# Shaping a nanobody against a RelE/ParE family toxin

The target is a RelE/ParE family toxin from a type II toxin-antitoxin system of Flavobacteriia. The site combines an acidic helical face with a hydrophobic patch formed by helix and strand residues.

Target sequence: MKSFSIRVLKSAVADLDEAYEYYTDINPKLGERFIKIVNATINDLKKYPYYQIRYDSFRMKVINKFPYVIHYTLDEKKQIVFIYGIRNSYQNPKKYPKV

Starting nanobody (VHH, 119 residues): EVQLVESGGGLVQPGGSLRLSCAASGFTFDVYKDSWVRQAPGKGLEWVSYILRRGRLKNYADSVKGRFTISRDNSKNTLYLQMNSLRAEDTASYYCAREFLLLGPFIVWGQGTLVTVSS

Modelled complex:
Amino acid sequence: MKSFSIRVLKSAVADLDEAYEYYTDINPKLGERFIKIVNATINDLKKYPYYQIRYDSFRMKVINKFPYVIHYTLDEKKQIVFIYGIRNSYQNPKKYPKV
Amino acid sequence: EVQLVESGGGLVQPGGSLRLSCAASGFTFDVYKDSWVRQAPGKGLEWVSYILRRGRLKNYADSVKGRFTISRDNSKNTLYLQMNSLRAEDTASYYCAREFLLLGPFIVWGQGTLVTVSS
């Protein structure tokens, strides 16, 4: 089994709603590009989620060309990637997702 | 599965008002954009308006700005289109659509509700 399933948590959907609104308010095409790159990044995690653990059990994957990072955990046994947050790269670490 | 059902269409005189509703059922927790799209008889689809899931950011086609207002009521899982100052050219079948953005996109369409603006 090479591919993981993705579980996007409510906190990450809320983060994404906020970011998508921000970019769409600037320019609708920018909002579209942001979502496209987010989806591409998530699809990459389905194939290879083994990036370094950064804090607690969380791993981080930078979203290309945007100042956002996917915060996720990995269940290797069940082959599930849990996406907890999509946060600005400069966010205060005290506000990072928690299990 | 998500289903969308429009209601509130009918016959109205020019200058009149109607409020369309789009009731959503079946839930997938996702980022989505809701839209109204219309099709006049013998014409193609025309985008009317969209609203983002958070409810703040909205946009309208130039042909309806100032006359139509899109809104949503999250407690009822319902999308609305308030149509004021209706004109004959607003006559169309009105569809709501929900575009799911994560790991998509894919779009769910309602069946439509007919609005006829005629003397």

All structures and changes in binding here come from computation, not experiment. Numbering runs sequentially along each chain and follows no antibody scheme.

Substitutions are always in the nanobody. Each mutant is built on and compared with the reference, the best design so far, and its substitutions are carried forward only if it becomes the new reference.

## 1. V31I + L102T

What happens when V31 in CDR1 grows to isoleucine and L102 in CDR3 becomes threonine?

Prediction: The mutant scores below the starting design. I31 keeps valine's contacts with target L16, D17 and Y20 and adds V13 and I35. However, where L102 rests against target V8 and L16, threonine only grazes L16 and N39. A small polar side chain may cover this hydrophobic patch too poorly.

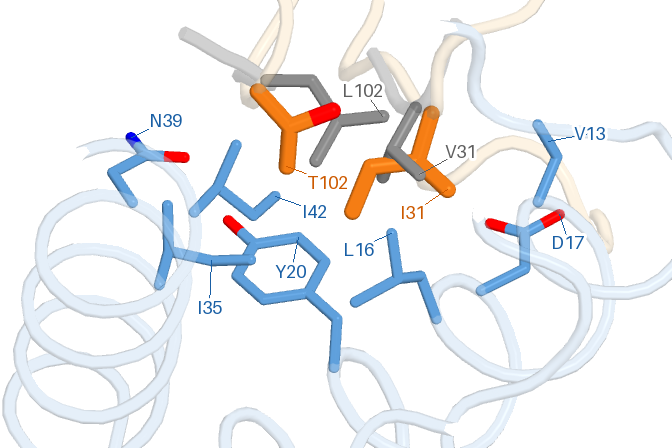
V31I + L102T, with old side chains in gray, new ones in orange and target residues, including L16, Y20 and I35, in blue. In every panel, a dashed line is a polar contact in that particular model; only those that persist from model to model count as bonds in the text.

## 2. F29M + L101F

How does the design fare with methionine at CDR1 position 29 and phenylalanine at CDR3 position 101?

Prediction: The pair is expected to reduce affinity. Both positions keep their partners, while M29 also reaches target V13 and F101 reaches target I35. Nearby, binder L103 loses target I42, so the larger ring may shift CDR3.

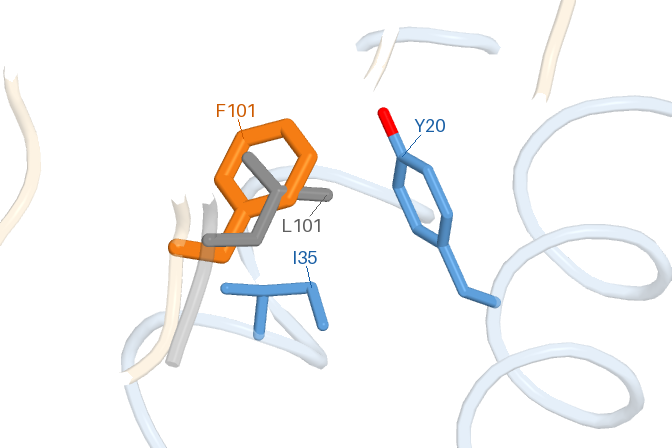
L101F beside target Y20 and I35.

## 3. R53Y + L103F

What do aromatic rings do at position 53 in CDR2 and position 103 in CDR3?

Prediction: Computed affinity is lower. Y53 still touches target D17 but lacks the charge for arginine's salt bridge. F103 keeps target I6, trades I42 for V8 and loses the backbone hydrogen bond to N39. Either lost polar interaction could contribute.

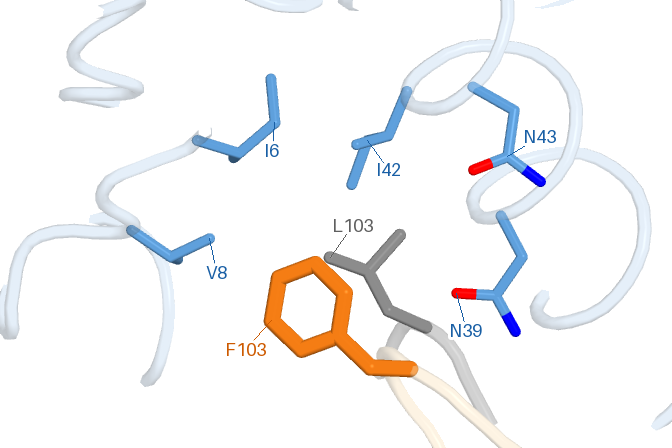
L103F among target I6, V8, N39 and I42.

## 4. R53Y + L57F

What if R53Y is paired with phenylalanine at CDR2 position 57?

Prediction: This mutant scores far below the reference. The salt bridge to target D17 disappears again. L57 lies along target E21, T24 and D25, with a backbone hydrogen bond to E21, whereas F57 meets only T24. Binder R54 also loses its salt bridge to target E21, and binder L103 its hydrogen bond to target N39. The rings may disturb how CDR2 sits on the helix.

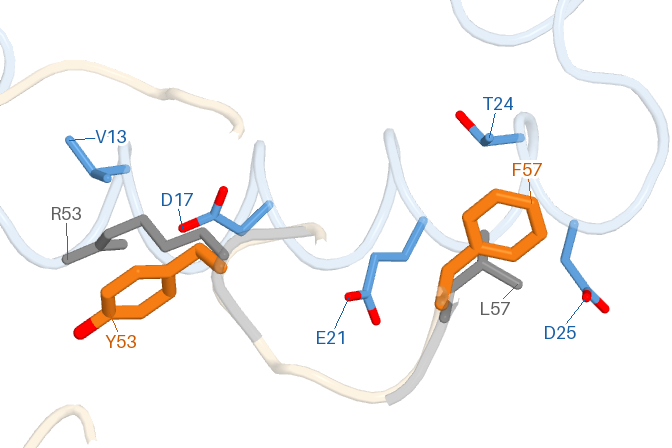
R53Y + L57F with target D17, E21, T24 and D25.

## 5. L102I + G104F

How does CDR3 respond to isoleucine at 102 and phenylalanine in place of G104?

Prediction: Expected affinity is about the same, and the reference stays. I102 remains on target L16 and exchanges V8 for I35, while binder L103 picks up target V8. G104 only brushes target N39 and F104 only brushes target K46, so the added ring finds little to cover.

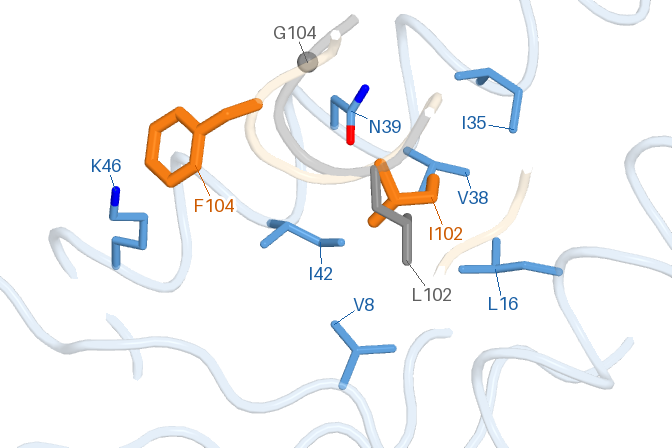
L102I + G104F near target V8, L16, I35 and K46.

## 6. F29Y + L103I

Does it matter if F29 gains a hydroxyl and L103 becomes isoleucine?

Prediction: The mutant scores about level with the reference and is not kept. Y29 leans on target K10 as phenylalanine does. I103 has no lasting contact, giving up leucine's hold on target I6, I42 and N39. The contacts do not explain why this costs so little.

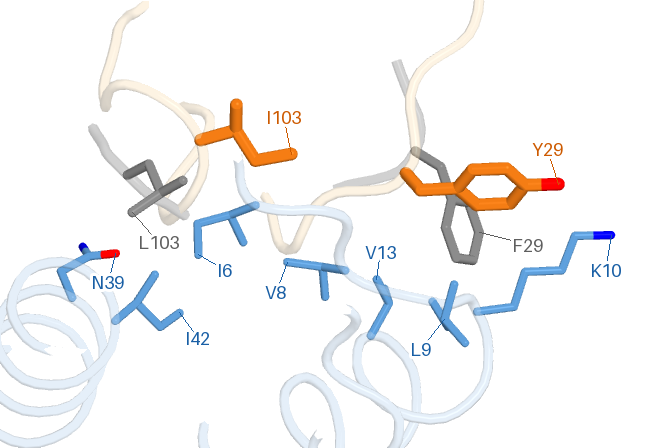
F29Y + L103I with target I6, K10, N39 and I42.

## 7. L57V + F106R

What follows from shortening L57 to valine and replacing F106 in CDR3 with arginine?

Prediction: Computed affinity is higher, and this mutant becomes the reference. V57 still lies against target E21, T24 and D25, though without the backbone hydrogen bond. Binder Y50 gains target T24, while binder R54 leaves target D17. Neither side chain at 106 makes a stable target contact. Valine may let CDR2 settle differently, or the added positive charge may suit the acidic face, but the two effects cannot be separated.

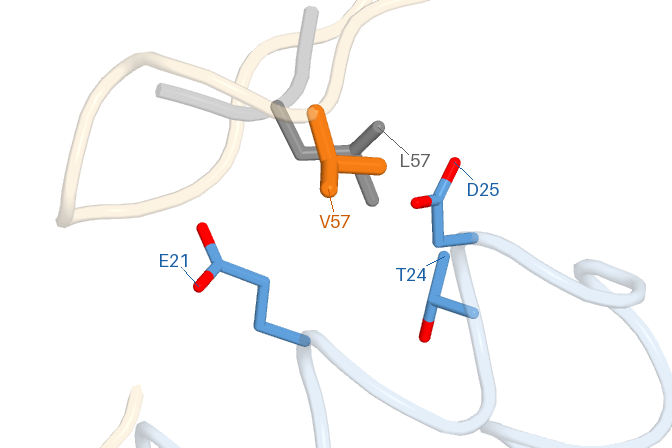
L57V against target E21, T24 and D25.

## 8. L102M + L103P

What is the effect of turning two neighboring CDR3 leucines into methionine and proline?

Prediction: These substitutions are expected to reduce affinity. M102 keeps target L16 and leaves V8 for I35, V38 and N39. P103 retains the backbone hydrogen bond to target N39 but loses I42. Proline may be too short for the patch or too restrictive for the loop.

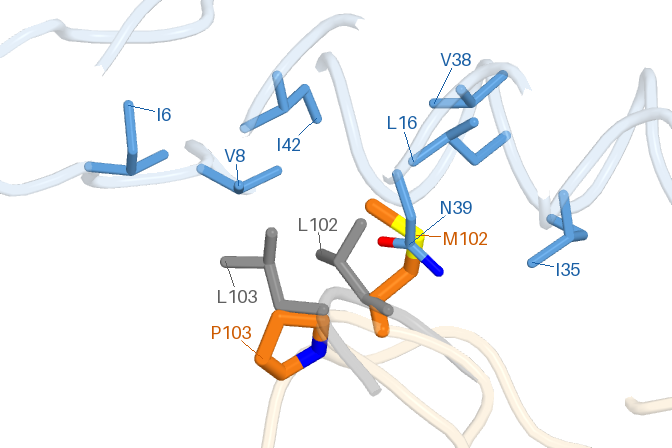
L102M + L103P among target V8, L16, I35, N39 and I42.

## 9. D30N + R53K

What if D30 in CDR1 becomes neutral asparagine and R53 becomes lysine?

Prediction: The mutant scores above the reference and replaces it. R53 by now touches target D17 without a salt bridge, and K53 restores that pairing. Position 30 only skims target V13 either way, though removing a negative charge could ease repulsion from the acidic helix. These electrostatic changes plausibly outweigh two lost contacts, binder V31 with target D17 and binder L102 with target V8.

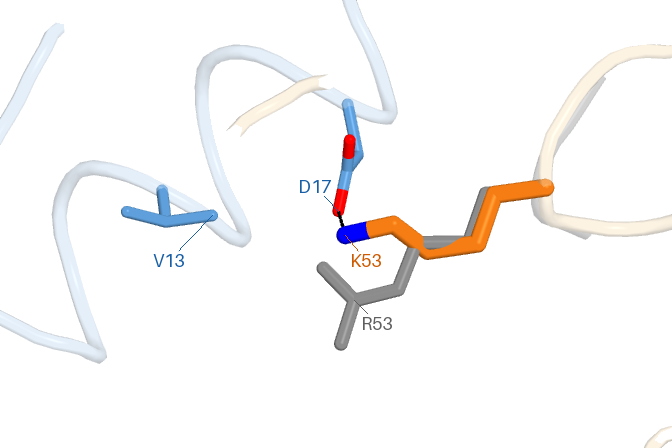
R53K beside target V13 and D17.

## 10. L52N + L101T

How do the polar residues asparagine and threonine serve in place of L52 in CDR2 and L101?

Prediction: Expected affinity is far lower. L52 spans target Y20, E21 and T24; asparagine keeps T24 and hydrogen-bonds to E21 and D25. T101 holds target I35 and N39, but neither new residue reaches Y20. Uncovering that ring probably costs more than the new polar bonds return, even with an added salt bridge from binder K33 to target E32.

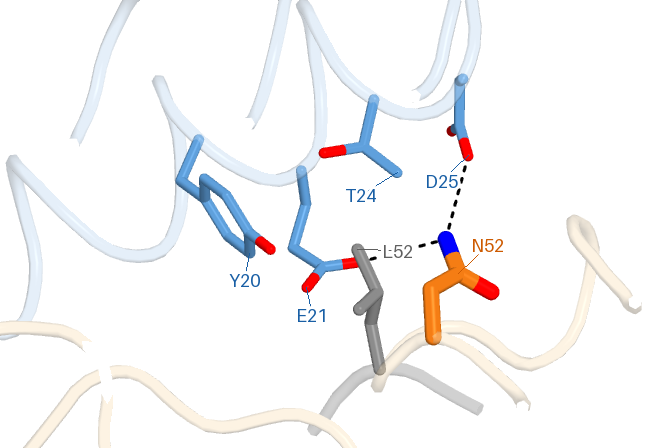
L52N with target Y20, E21, T24 and D25.

## 11. N30L + Y50A

What comes of placing leucine at 30 and trimming Y50 in CDR2 to alanine?

Prediction: This pair scores below the reference. L30, like asparagine, hardly reaches target V13, and A50 loses tyrosine's contact with target T24. Binder V31 also moves off target Y20 toward V13, an indirect change that may be part of the cost.

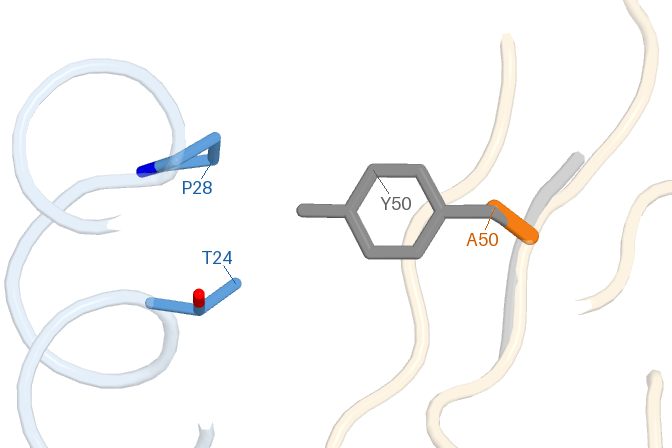
Y50A near target T24 and P28.

## 12. L52K + L101Y

How does the site receive lysine at 52 together with tyrosine at 101?

Prediction: The combination is expected to reduce affinity sharply. In the reference, both leucines rest against target Y20. The mutant cannot be placed reliably on the target, so its contacts are unknown. A charge and a larger ring may fit poorly where the leucines sit.

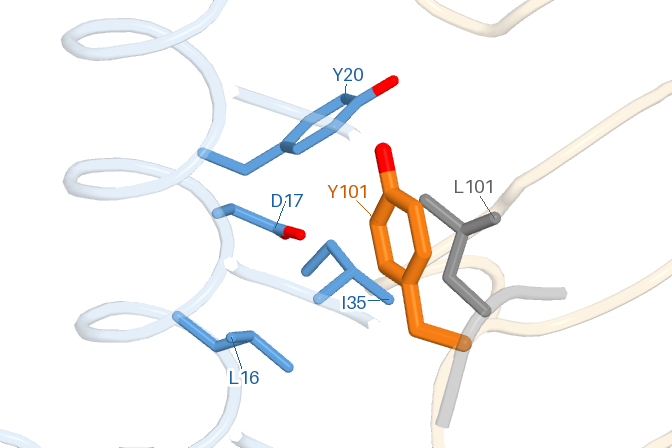
L101Y with target L16, D17, Y20 and I35.

## 13. V31R + L52R

What do arginines at 31 and 52 do beside the acidic helix?

Prediction: The mutant scores far below the reference. Modelling yields no trustworthy arrangement of the complex, so only the old contacts offer a clue. V31 covers target L16 and Y20, and L52 covers target Y20, E21 and T24. Long, charged side chains probably suit these spots badly despite the nearby acids.

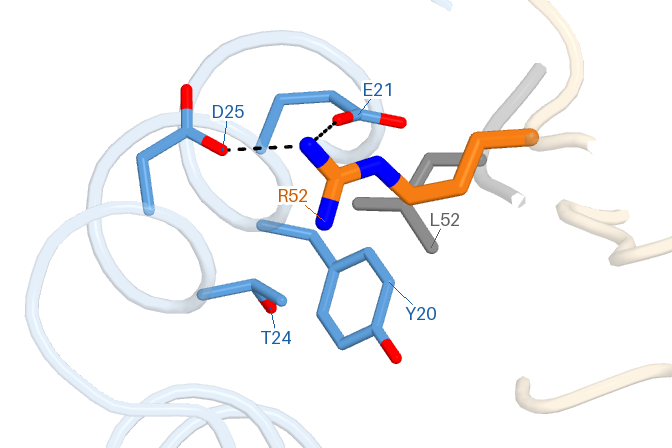
L52R with target Y20, E21, T24 and D25.

## 14. N30I + L52I

What changes with isoleucine at both 30 and 52?

Prediction: Computed affinity is much lower. Position 30 stays at the fringe of target V13. I52 keeps target Y20 and E21 but misses T24. Some contacts form elsewhere, yet binder L101 loses target I35 and binder L103 loses target I6. Isoleucine branches closer to the backbone than leucine, so shape may matter at 52 as well as hydrophobicity.

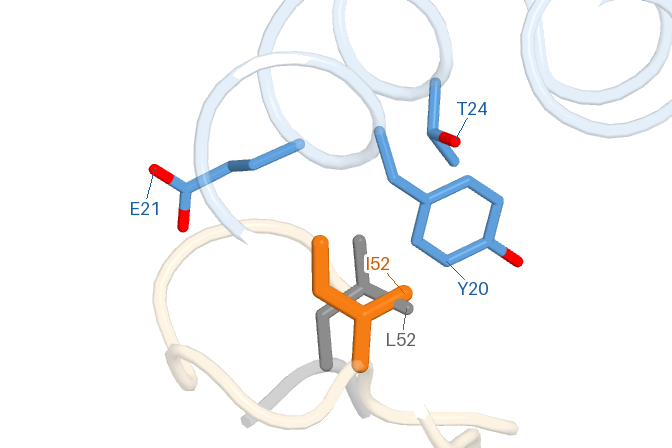
L52I beside target Y20, E21 and T24.

## 15. L52W + R54S

How does CDR2 fare with a large tryptophan at 52 and a small serine at 54?

Prediction: It scores far below the reference. Of leucine's target partners, W52 keeps only Y20. S54 replaces the salt bridge to target E21 with a hydrogen bond. Binder V31, Y50 and V57 lose target Y20, T24 and E21, respectively, which suggests that the bulky ring pushes its neighbors off the helix.

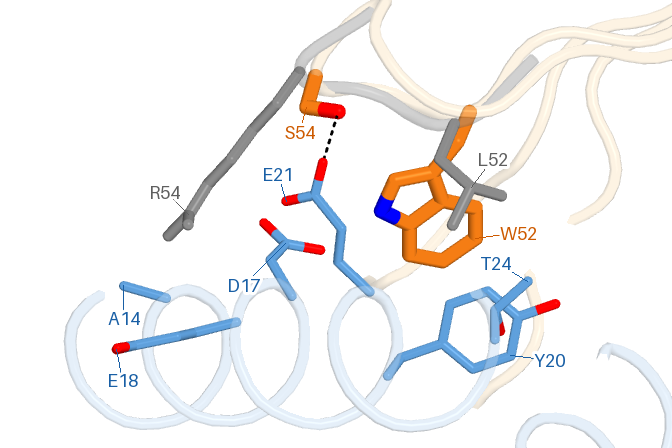
L52W + R54S along target E18, Y20, E21 and T24.

## 16. Y50T + L103I

What happens with threonine at 50 and isoleucine at 103?

Prediction: Expected affinity is essentially unchanged, so the reference stands. T50 loses target T24, while I103 here preserves leucine's contacts with target I6 and I42 and the backbone hydrogen bond to N39. The contact made by binder Y50 therefore seems dispensable, and its loss alone is unlikely to explain mutant 11.

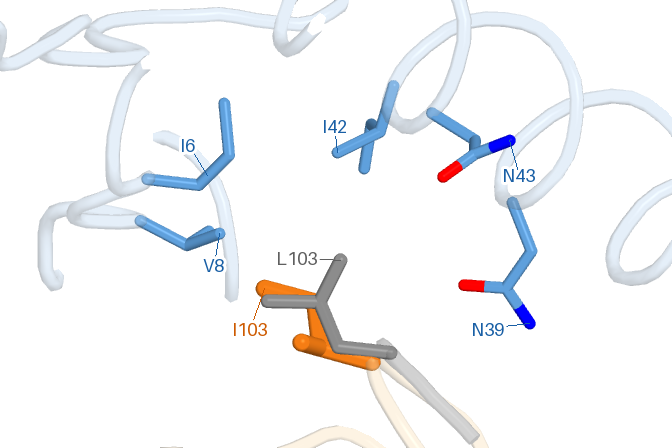
L103I among target I6, V8, N39 and I42.

## 17. R54S + L102I

What does serine at 54 do when its companion is isoleucine at 102?

Prediction: Together they are expected to enhance affinity, and both are kept. R54 touches target E18 and forms a salt bridge with E21. S54 instead makes side-chain and backbone hydrogen bonds to target E21, and binder K53 adds a backbone hydrogen bond to the same residue. I102 meets target L16 just as leucine does. The new bonds suggest a closer fit for CDR2, although neither substitution is tested alone.

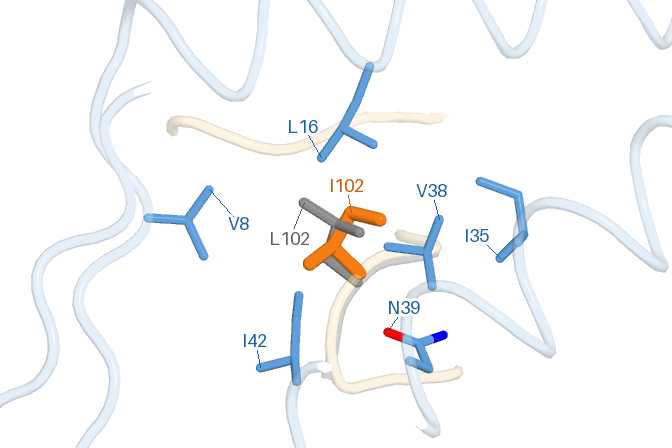
L102I near target V8, L16, I35 and V38.

## The resulting design

Mutant 17 is the best overall, with predicted affinity far higher than that of the starting nanobody. It carries D30N + R53K + R54S + L57V + L102I + F106R, and its interface is modelled with confidence.

Final sequence: EVQLVESGGGLVQPGGSLRLSCAASGFTFNVYKDSWVRQAPGKGLEWVSYILKSGRVKNYADSVKGRFTISRDNSKNTLYLQMNSLRAEDTASYYCAREFLILGPRIVWGQGTLVTVSS

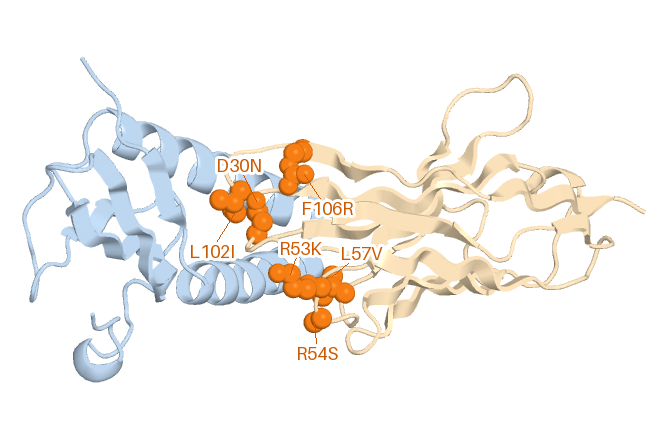
The whole final complex, with the target in pale blue, the binder in pale orange and side chains that differ from the start as orange spheres.

## What this target wants from a binder

The predictions favor nonpolar side chains around target Y20, supplied by binder V31, L52 and L101. Leucine at 52 appears especially important: every mutant replacing it, whether with asparagine, lysine, arginine, isoleucine or tryptophan, scores far below its reference, although each carries a second substitution.

Along the acidic helix, the favored CDR2 pairs K53 with target D17 and R56 with target D25. It also places a small hydrogen-bonding serine at 54 against target E21 and a compact valine at 57 against target T24 and D25. At the edge of the site, binder F29 rests on target K10.

In CDR3, the predictions favor leucine or isoleucine at 102 and 103, covering target L16, I6 and I42, with backbone hydrogen bonds from binder positions 101 and 103 to target N39.

They disfavor mutants that put aromatic rings at binder positions 52, 53, 57, 101 or 103, proline at 103, or polar or charged residues at 31, 52, 101 or 102. A side chain that adds contacts of its own can still accompany lower predicted affinity, so check what its neighbors lose as well.